How a nanobody meets an ASCH domain, one edit at a time

Our target is an ASCH domain-containing protein from an unclassified tailed phage, and our binder is a nanobody, a single antibody domain.

Target: MLYNFKAQFVPAIRSGDKRQTIRAPRKSRHVRPGETVHIYTGPRFQPKKVGEAPCIEVVTIQLNLNDRTIQAHTEDESGAVLQVWTRCGAIEGQHPDRLAQADGFKDWEEMRSWFAQTHGPAGEFRGVLIKWDYGRFYPA

Starting binder: DVQLQESGGGLVQAGGSLRLSCAASGSISSIYAMGWWRQAPGKEREFVARINKYGDILLADSVKGRFTISIDSAENTLALQMNRLKPEDTAVYYCFAADYGMYWGQGTQVTVSS

Backbone model:
Amino acid sequence: MLYNFKAQFVPAIRSGDKRQTIRAPRKSRHVRPGETVHIYTGPRFQPKKVGEAPCIEVVTIQLNLNDRTIQAHTEDESGAVLQVWTRCGAIEGQHPDRLAQADGFKDWEEMRSWFAQTHGPAGEFRGVLIKWDYGRFYPA
Amino acid sequence: DVQLQESGGGLVQAGGSLRLSCAASGSISSIYAMGWWRQAPGKEREFVARINKYGDILLADSVKGRFTISIDSAENTLALQMNRLKPEDTAVYYCFAADYGMYWGQGTQVTVSS
Repeated sequence: MLYNFKAQFVPAIRSGDKRQTIRAPRKSRHVRPGETVHIYTGPRFQPKKVGEAPCIEVVTIQLNLNDRTIQAHTEDESGAVLQVWTRCGAIEGQHPDRLAQADGFKDWEEMRSWFAQTHGPAGEFRGVLIKWDYGRFYPA
Repeated sequence: DVQLQESGGGLVQAGGSLRLSCAASGSISSIYAMGWWRQAPGKEREFVARINKYGDILLADSVKGRFTISIDSAENTLALQMNRLKPEDTAVYYCFAADYGMYWGQGTQVTVSS
């Protein structure tokens, strides 16, 4: 499965800072665990390969961009919550800055702003979280 | 463009230590991260360690607790301290630098005898 990335993410992909991507649902399927994630950048008519790595996880993710109690969560196939990112200390979870950093952003605010700008100010984003194994990353 | 020169490889007994160095020169102001990969005979390249421009460190699970990565920004020199070496650490160790491109050193041999 081929995935194109904006140039701003290429250094973080090459360094292993970015080992995941969050994608919208689409008609064609996304990559599955054990399949290869092919990583590209550049314009559609002239894509440039960055590298490839095995996919290790694909799960549903919900982002709550409007400063809610829970900033993000992942779900299994049954809809049961797997992971939570929250700034609320009364709820068990990870700080949302950790999700943002894993996706190649400085912090949650940068990620939230990027998603709002890229997908419009919808306040919520639901898609798939795709993780690859950087230890087996093959650079182009 | 970035030029990378490794040094410090050699032969060591199991349980011993080595320190690898990598000097960077050229267009180094844009480097996002520097680190090490290794390749044993007949095996694919394997990630070892890297440090990014913010000082964040990533280590492969196989070397955690034994290897330490650091950078001397004044000298633009990357170091890999390798302790408690095992025969399975035997490989050619390549320094790399990453930005919008990927740059490699020529490699330095590390051999760990049992």

Every structure and every outcome I describe comes from computation; nothing here has been measured at the bench. Residues are numbered straight along each chain as shown, so don't expect standard antibody numbering.

Let's look at the site first. On the target, A7, P11, A12, R14 and S15 sit in helices, D17 lies in the loop just after, and Y134, F137 and P139 come from a loop near the far end of the chain. So we have a small non-polar patch, an acid beside it, and an aromatic edge. On the binder, Y32 in CDR1 covers P11, A12, S15 and D17. R50 in CDR2 forms a salt bridge with D17, and N52 hydrogen-bonds to the same acid. In CDR3, Y100 rests on A7 and P11, A98 and M102 meet R14, and M102 also reaches P139. Framework residues W37, F47 and W104 line the aromatic edge, joined by L58 from CDR2. Each mutant is built on the current lead, and an edit stays only if the mutant is predicted to do better.

1. Entry for the Y100->D mutant: the predicted verdict is an impaired binder. The starting design remains the current lead. Y100, in CDR3, lies against the target's A7 and P11, and with aspartate there the model no longer settles on a reliable placement for the side chain. A likely reason is that a short, charged acid is a poor partner for two non-polar residues.

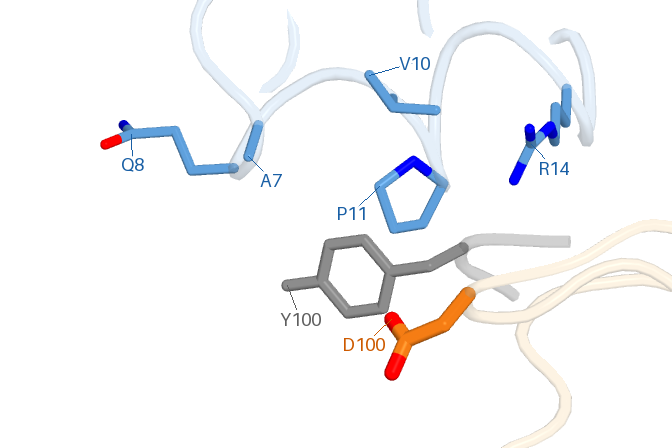
Close-up of Y100->D, with the old side chain in gray, the new one in orange and the target's A7, Q8, V10, P11 and R14 in blue. The close-ups each come from a single predicted structure, whose polar contacts are dashed; a bond that most other predictions lack is treated as absent in the text.

2. The A98->I mutant behaves, in the prediction, as a compromised binder, so alanine stays. A98 is a small CDR3 residue resting against the target's R14. Isoleucine keeps the non-polar character but adds bulk, and its position at the interface can't be read with confidence. Perhaps there is little spare room here, though the contacts alone don't prove it.

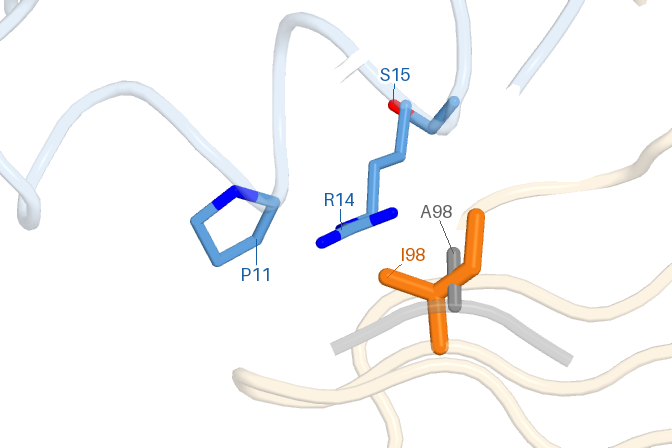
Close-up of A98->I, with the target's P11, R14 and S15.

3. Following G101->Y, the binder is predicted to hold the target more tightly, and this mutant becomes the current lead. Residue 101 is in CDR3, and glycine and tyrosine alike only graze the target's R14. The visible changes are next door: Y100 gives up P11 but gains V10 and T41, while W37 picks up P139. The benefit may therefore be indirect, with the new side chain favoring a better setting for its neighbor.

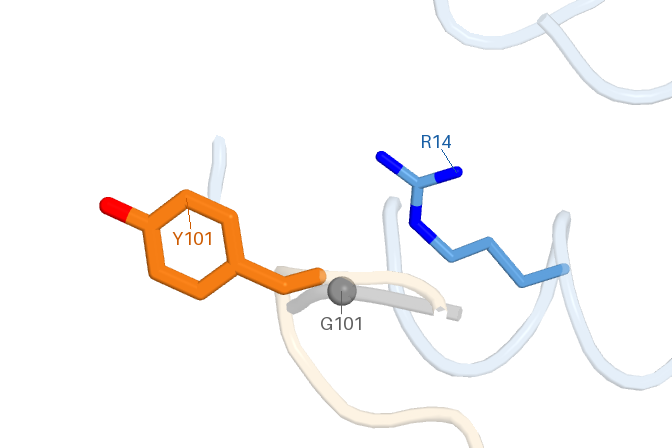
Close-up of G101->Y, with the target's R14.

4. The predicted grip of the R50->F mutant on the target loosens, and by a large margin. We keep R50. This CDR2 arginine makes a salt bridge with the target's D17, and its side chain hydrogen-bonds to the backbone of S15. Phenylalanine has no trustworthy modelled position. It also has no charge to offer D17, which probably accounts for much of the loss.

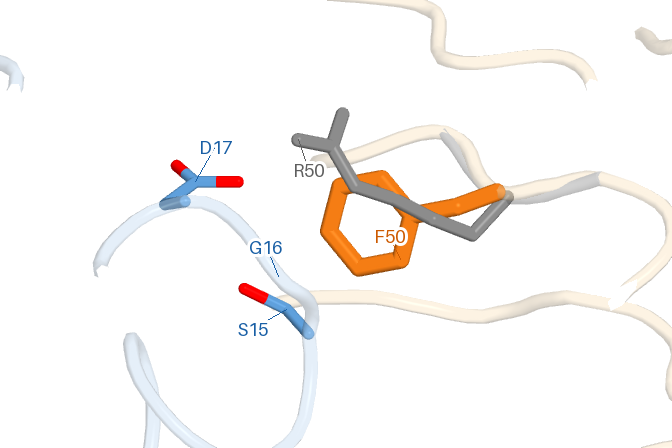
Close-up of R50->F, laid onto the earlier design's pose, with the target's S15, G16 and D17.

5. As for Y32->F together with R50->K, the binder ends up binding better, according to the prediction, and both edits are carried forward. In CDR1, F32 still covers the target's P11, A12, S15 and D17, but the tyrosine's hydrogen bond to D17 is gone. In CDR2, K50 keeps the salt bridge with D17 and drops the contacts with S15. Elsewhere, F96 now touches S15 and W37 touches Y134. What survives is plausibly the essential part, an aromatic ring and a positive charge, but we can't say which edit brings the gain.

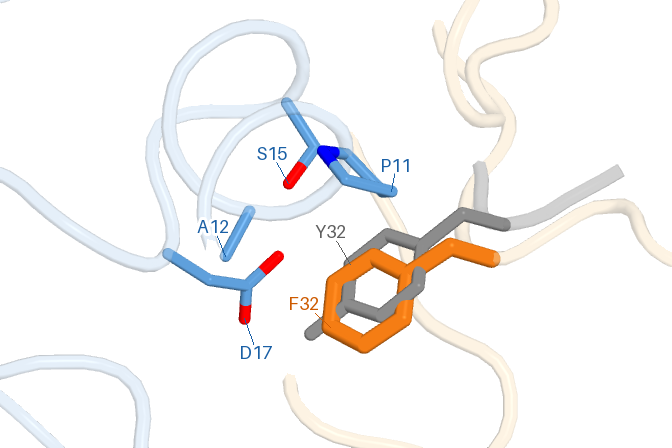
Close-up of Y32->F, with the target's P11, A12, S15 and D17.

6. Carrying Y101->G, the binder forms an interaction predicted to be weaker than that of the current lead, so Y101 stays. This edit puts the original glycine back into the improved background. Contact with the target's R14 is slight either way. Y100, however, returns to P11 and loses V10 and T41, the reverse of what we saw when the tyrosine came in. That again suggests residue 101 works through its neighbor.

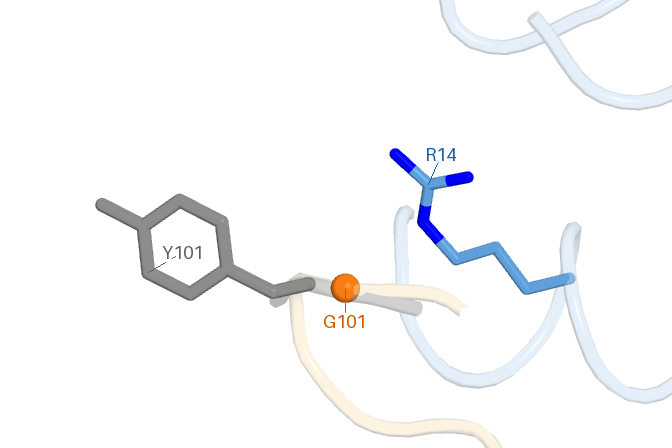
Close-up of Y101->G, with the target's R14.

7. Entry for the F96->L, Y101->S double mutant: the predicted verdict is a severely impaired binder, and neither edit is kept. F96, at the base of CDR3, touches the target's S15, while Y101 skims R14. Neither replacement can be placed reliably. Serine gives up the ring at 101, a position where losing tyrosine has already cost us, but the pair doesn't tell us how much leucine contributes.

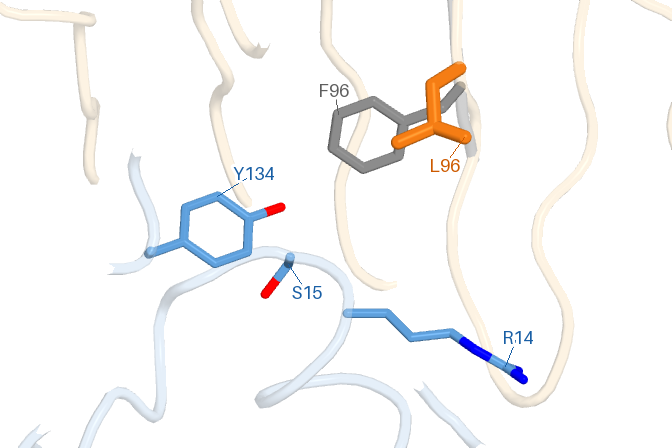
Close-up of F96->L, with the target's R14, S15 and Y134.

8. The D99->F mutant behaves, by prediction, as a badly compromised binder, so the aspartate remains. D99 is in CDR3, lightly touching the target's V10, P11 and R14, and phenylalanine touches the same three just as lightly. Around it, F96 loses S15 and A98 gains it. Those shifts look too small for so large a drop. One possibility is that the acid's negative charge is useful near the positive R14.

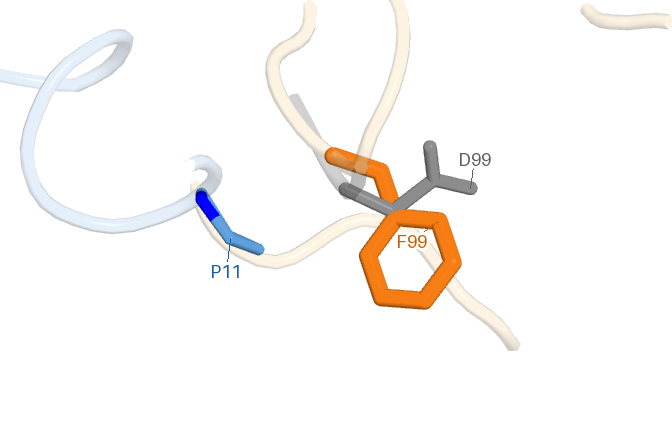
Close-up of D99->F, with the target's P11.

9. Following F96->H, the binder is predicted to hold the target far less tightly, and F96 stays in the current lead. Here position 96 changes by itself. The phenylalanine's contact with the target's S15 is replaced by a histidine the model can't place with confidence. Histidine is still aromatic but more polar, and that polarity may be what this spot tolerates poorly.

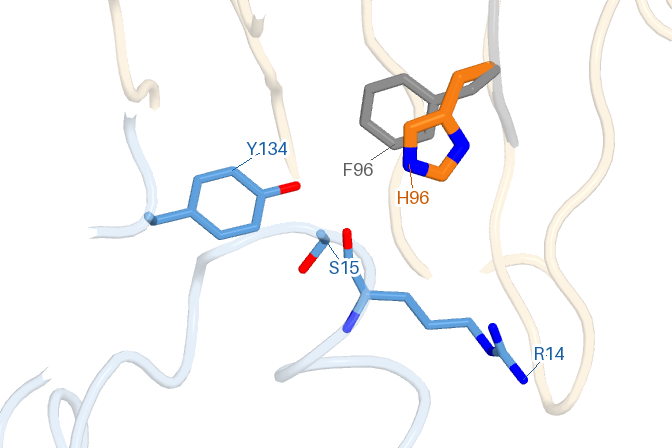
Close-up of F96->H, laid onto the earlier design's pose, with the target's R14, S15 and Y134.

10. The predicted grip of the F32->K, Y100->E double mutant loosens greatly, and both edits are dropped. F32 covers the target's P11, A12, S15 and D17; Y100 sits on A7, V10 and T41, and its backbone hydrogen-bonds to R14. Neither new side chain has a dependable position. Swapping two aromatic rings for charged chains probably suits the non-polar part of this surface badly, though the two effects can't be separated.

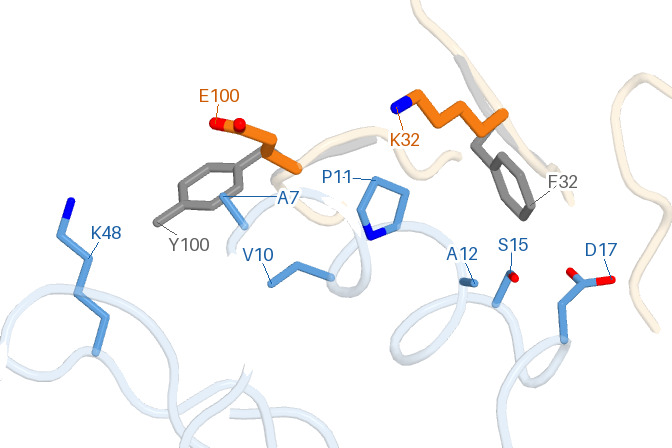
Close-up of Y100->E and F32->K, laid onto the earlier design's pose, with the target's A7, V10, P11, A12, S15, D17 and K48.

11. As for D56->W, the binder ends up binding better in the prediction, and W56 joins the current lead. D56, in CDR2, is an acid sitting near another acid, the target's D17. Tryptophan instead lies against Q101 and K106 of the target. Removing a like charge and adding a broad aromatic surface could both help, and this one edit does the two at once.

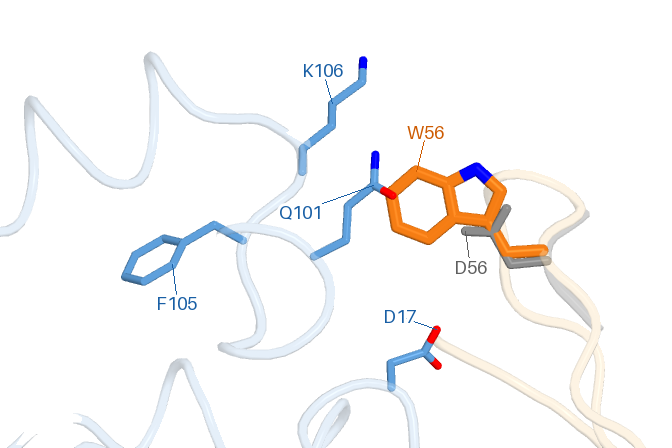
Close-up of D56->W, with the target's D17, Q101, F105 and K106.

12. Carrying Y100->T, the binder forms an interaction predicted to be weaker than the current lead's, so Y100 stays. The backbone hydrogen bond from residue 100 to the target's R14 survives, as it doesn't depend on the side chain. What disappears is the packing on A7, V10 and T41, while A98 gains S15. Threonine is probably too small to replace the ring's contacts.

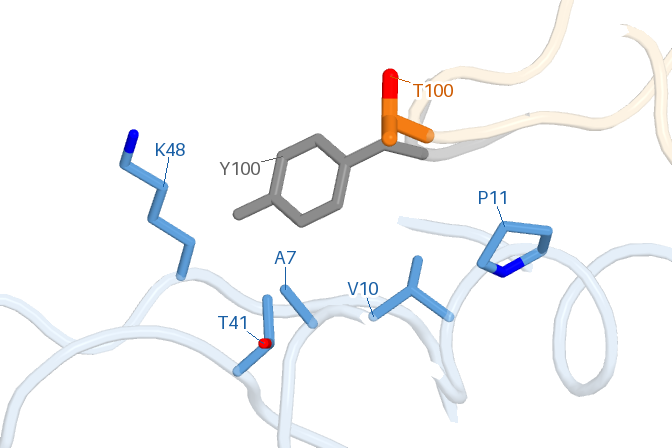
Close-up of Y100->T, with the target's A7, V10, P11, T41 and K48.

13. Entry for the K50->P, D99->Q double mutant: the predicted verdict is an impaired binder, and both edits are left behind. P50 loses the salt bridge with the target's D17 and only brushes S15. Q99 keeps the light contacts of D99 with V10, P11 and R14. W37 trades Y134 for P139, F47 gains G135 and L58 gains G16, apparently without making up the difference. Each edit removes a charge, and either could be responsible.

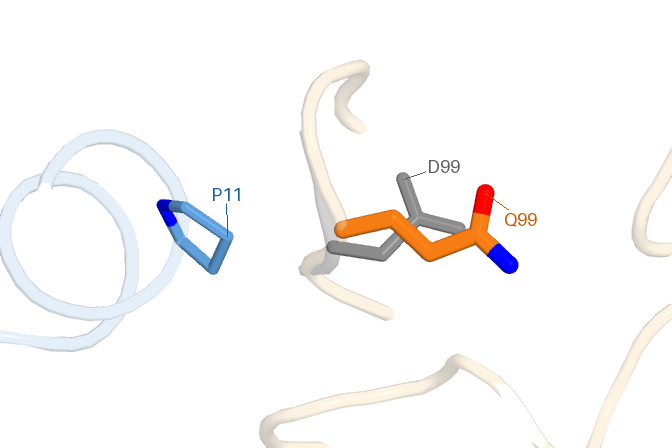
Close-up of D99->Q, with the target's P11.

14. The F96->V mutant behaves as an improved binder in the prediction, and V96 is carried forward. The direct contacts don't explain this: phenylalanine touches the target's S15, and valine has no steady contact at all. Around it, L58 gains G16, M102 gains P139, and W37 exchanges Y134 for P139. A smaller non-polar side chain may let its neighbors settle better, but that is a tentative reading.

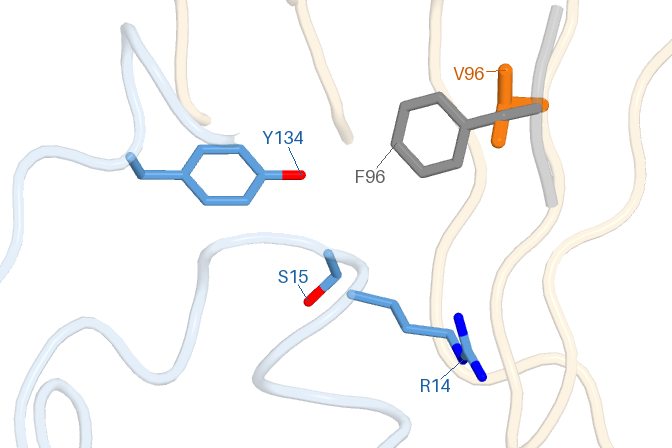
Close-up of F96->V, with the target's R14, S15 and Y134.

15. Following A98->Q and Y101->E, the binder is predicted to hold the target much less tightly, and the current lead is unchanged. A98 packs against the target's R14, and Y101 lightly touches R14 and K48. An acid near two positive residues sounds attractive on paper, yet neither new side chain gets a confident position. Both edits alter spots where earlier changes were unfavorable, so the blame can't be divided.

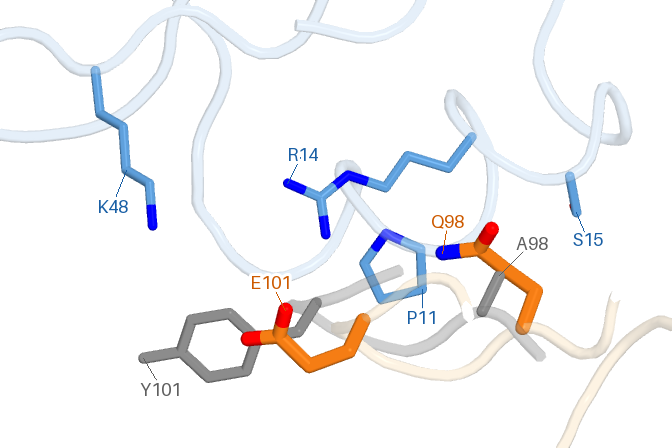
Close-up of A98->Q and Y101->E, with the target's P11, R14, S15 and K48.

16. The predicted grip of the F32->Y, Y100->L double mutant loosens by a wide margin, and neither edit is kept. Y32 covers the same target residues as F32 and regains the hydrogen bond to D17. L100 keeps V10 and the backbone hydrogen bond to R14 but loses A7 and T41, and N52 no longer packs on D17. Leucine is non-polar but lacks the ring, which may matter here; the pairing leaves that open.

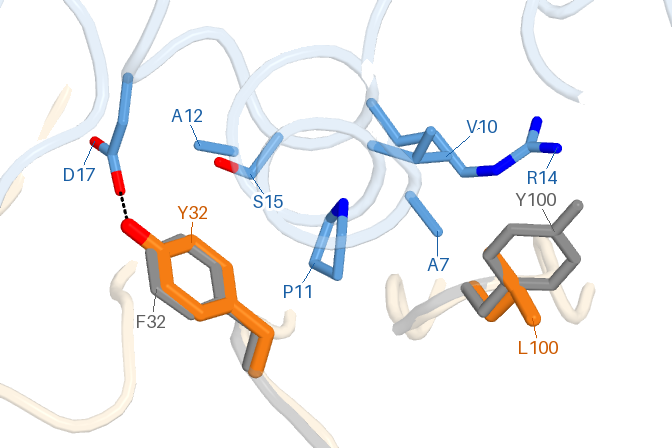
Close-up of F32->Y and Y100->L, with the target's A7, V10, P11, A12, R14, S15 and D17.

The best design overall is therefore the mutant that brought in V96. It carries F32, K50, V96 and Y101 along with W56, and it is predicted to bind far better than the starting design.

Final binder: DVQLQESGGGLVQAGGSLRLSCAASGSISSIFAMGWWRQAPGKEREFVAKINKYGWILLADSVKGRFTISIDSAENTLALQMNRLKPEDTAVYYCVAADYYMYWGQGTQVTVSS

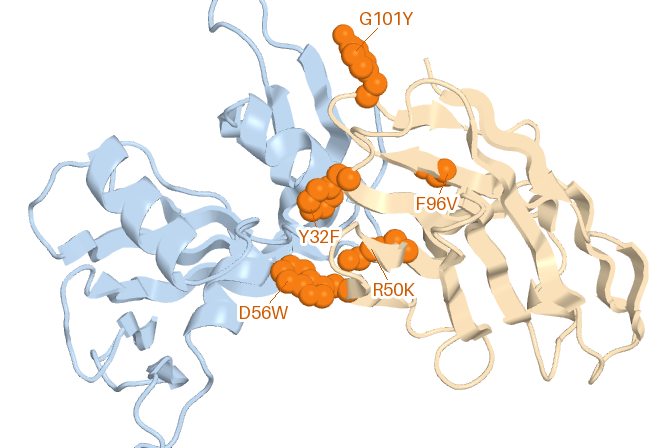
The whole final complex, with the target in pale blue, the binder in pale orange, and side chains that differ from the start as orange spheres.

So what does this target want from a binder? The predictions favor a tyrosine at 100, set on A7, V10 and T41; an acid or a small polar residue there does worse. They favor a positive charge at 50 to pair with D17, though whether lysine truly beats arginine is unsettled, because that swap came with another. At 32 they favor an aromatic ring over P11 and A12, with phenylalanine against tyrosine equally unresolved.

Around these, the predictions favor tryptophan at 56 against Q101 and K106, tyrosine rather than glycine at 101, and small alanine at 98. They also favor keeping the acid at 99, and valine over phenylalanine or histidine at 96. W37, F47, N52, L58 and M102 complete the modelled interface, but we never changed them, so their importance is assumed rather than tested.

What to avoid, then, is losing the charge facing D17, putting charged chains over the non-polar patch, and adding bulk at 98. And keep one caution in mind: at 96 and 101, direct contacts with the target say little about the predicted result.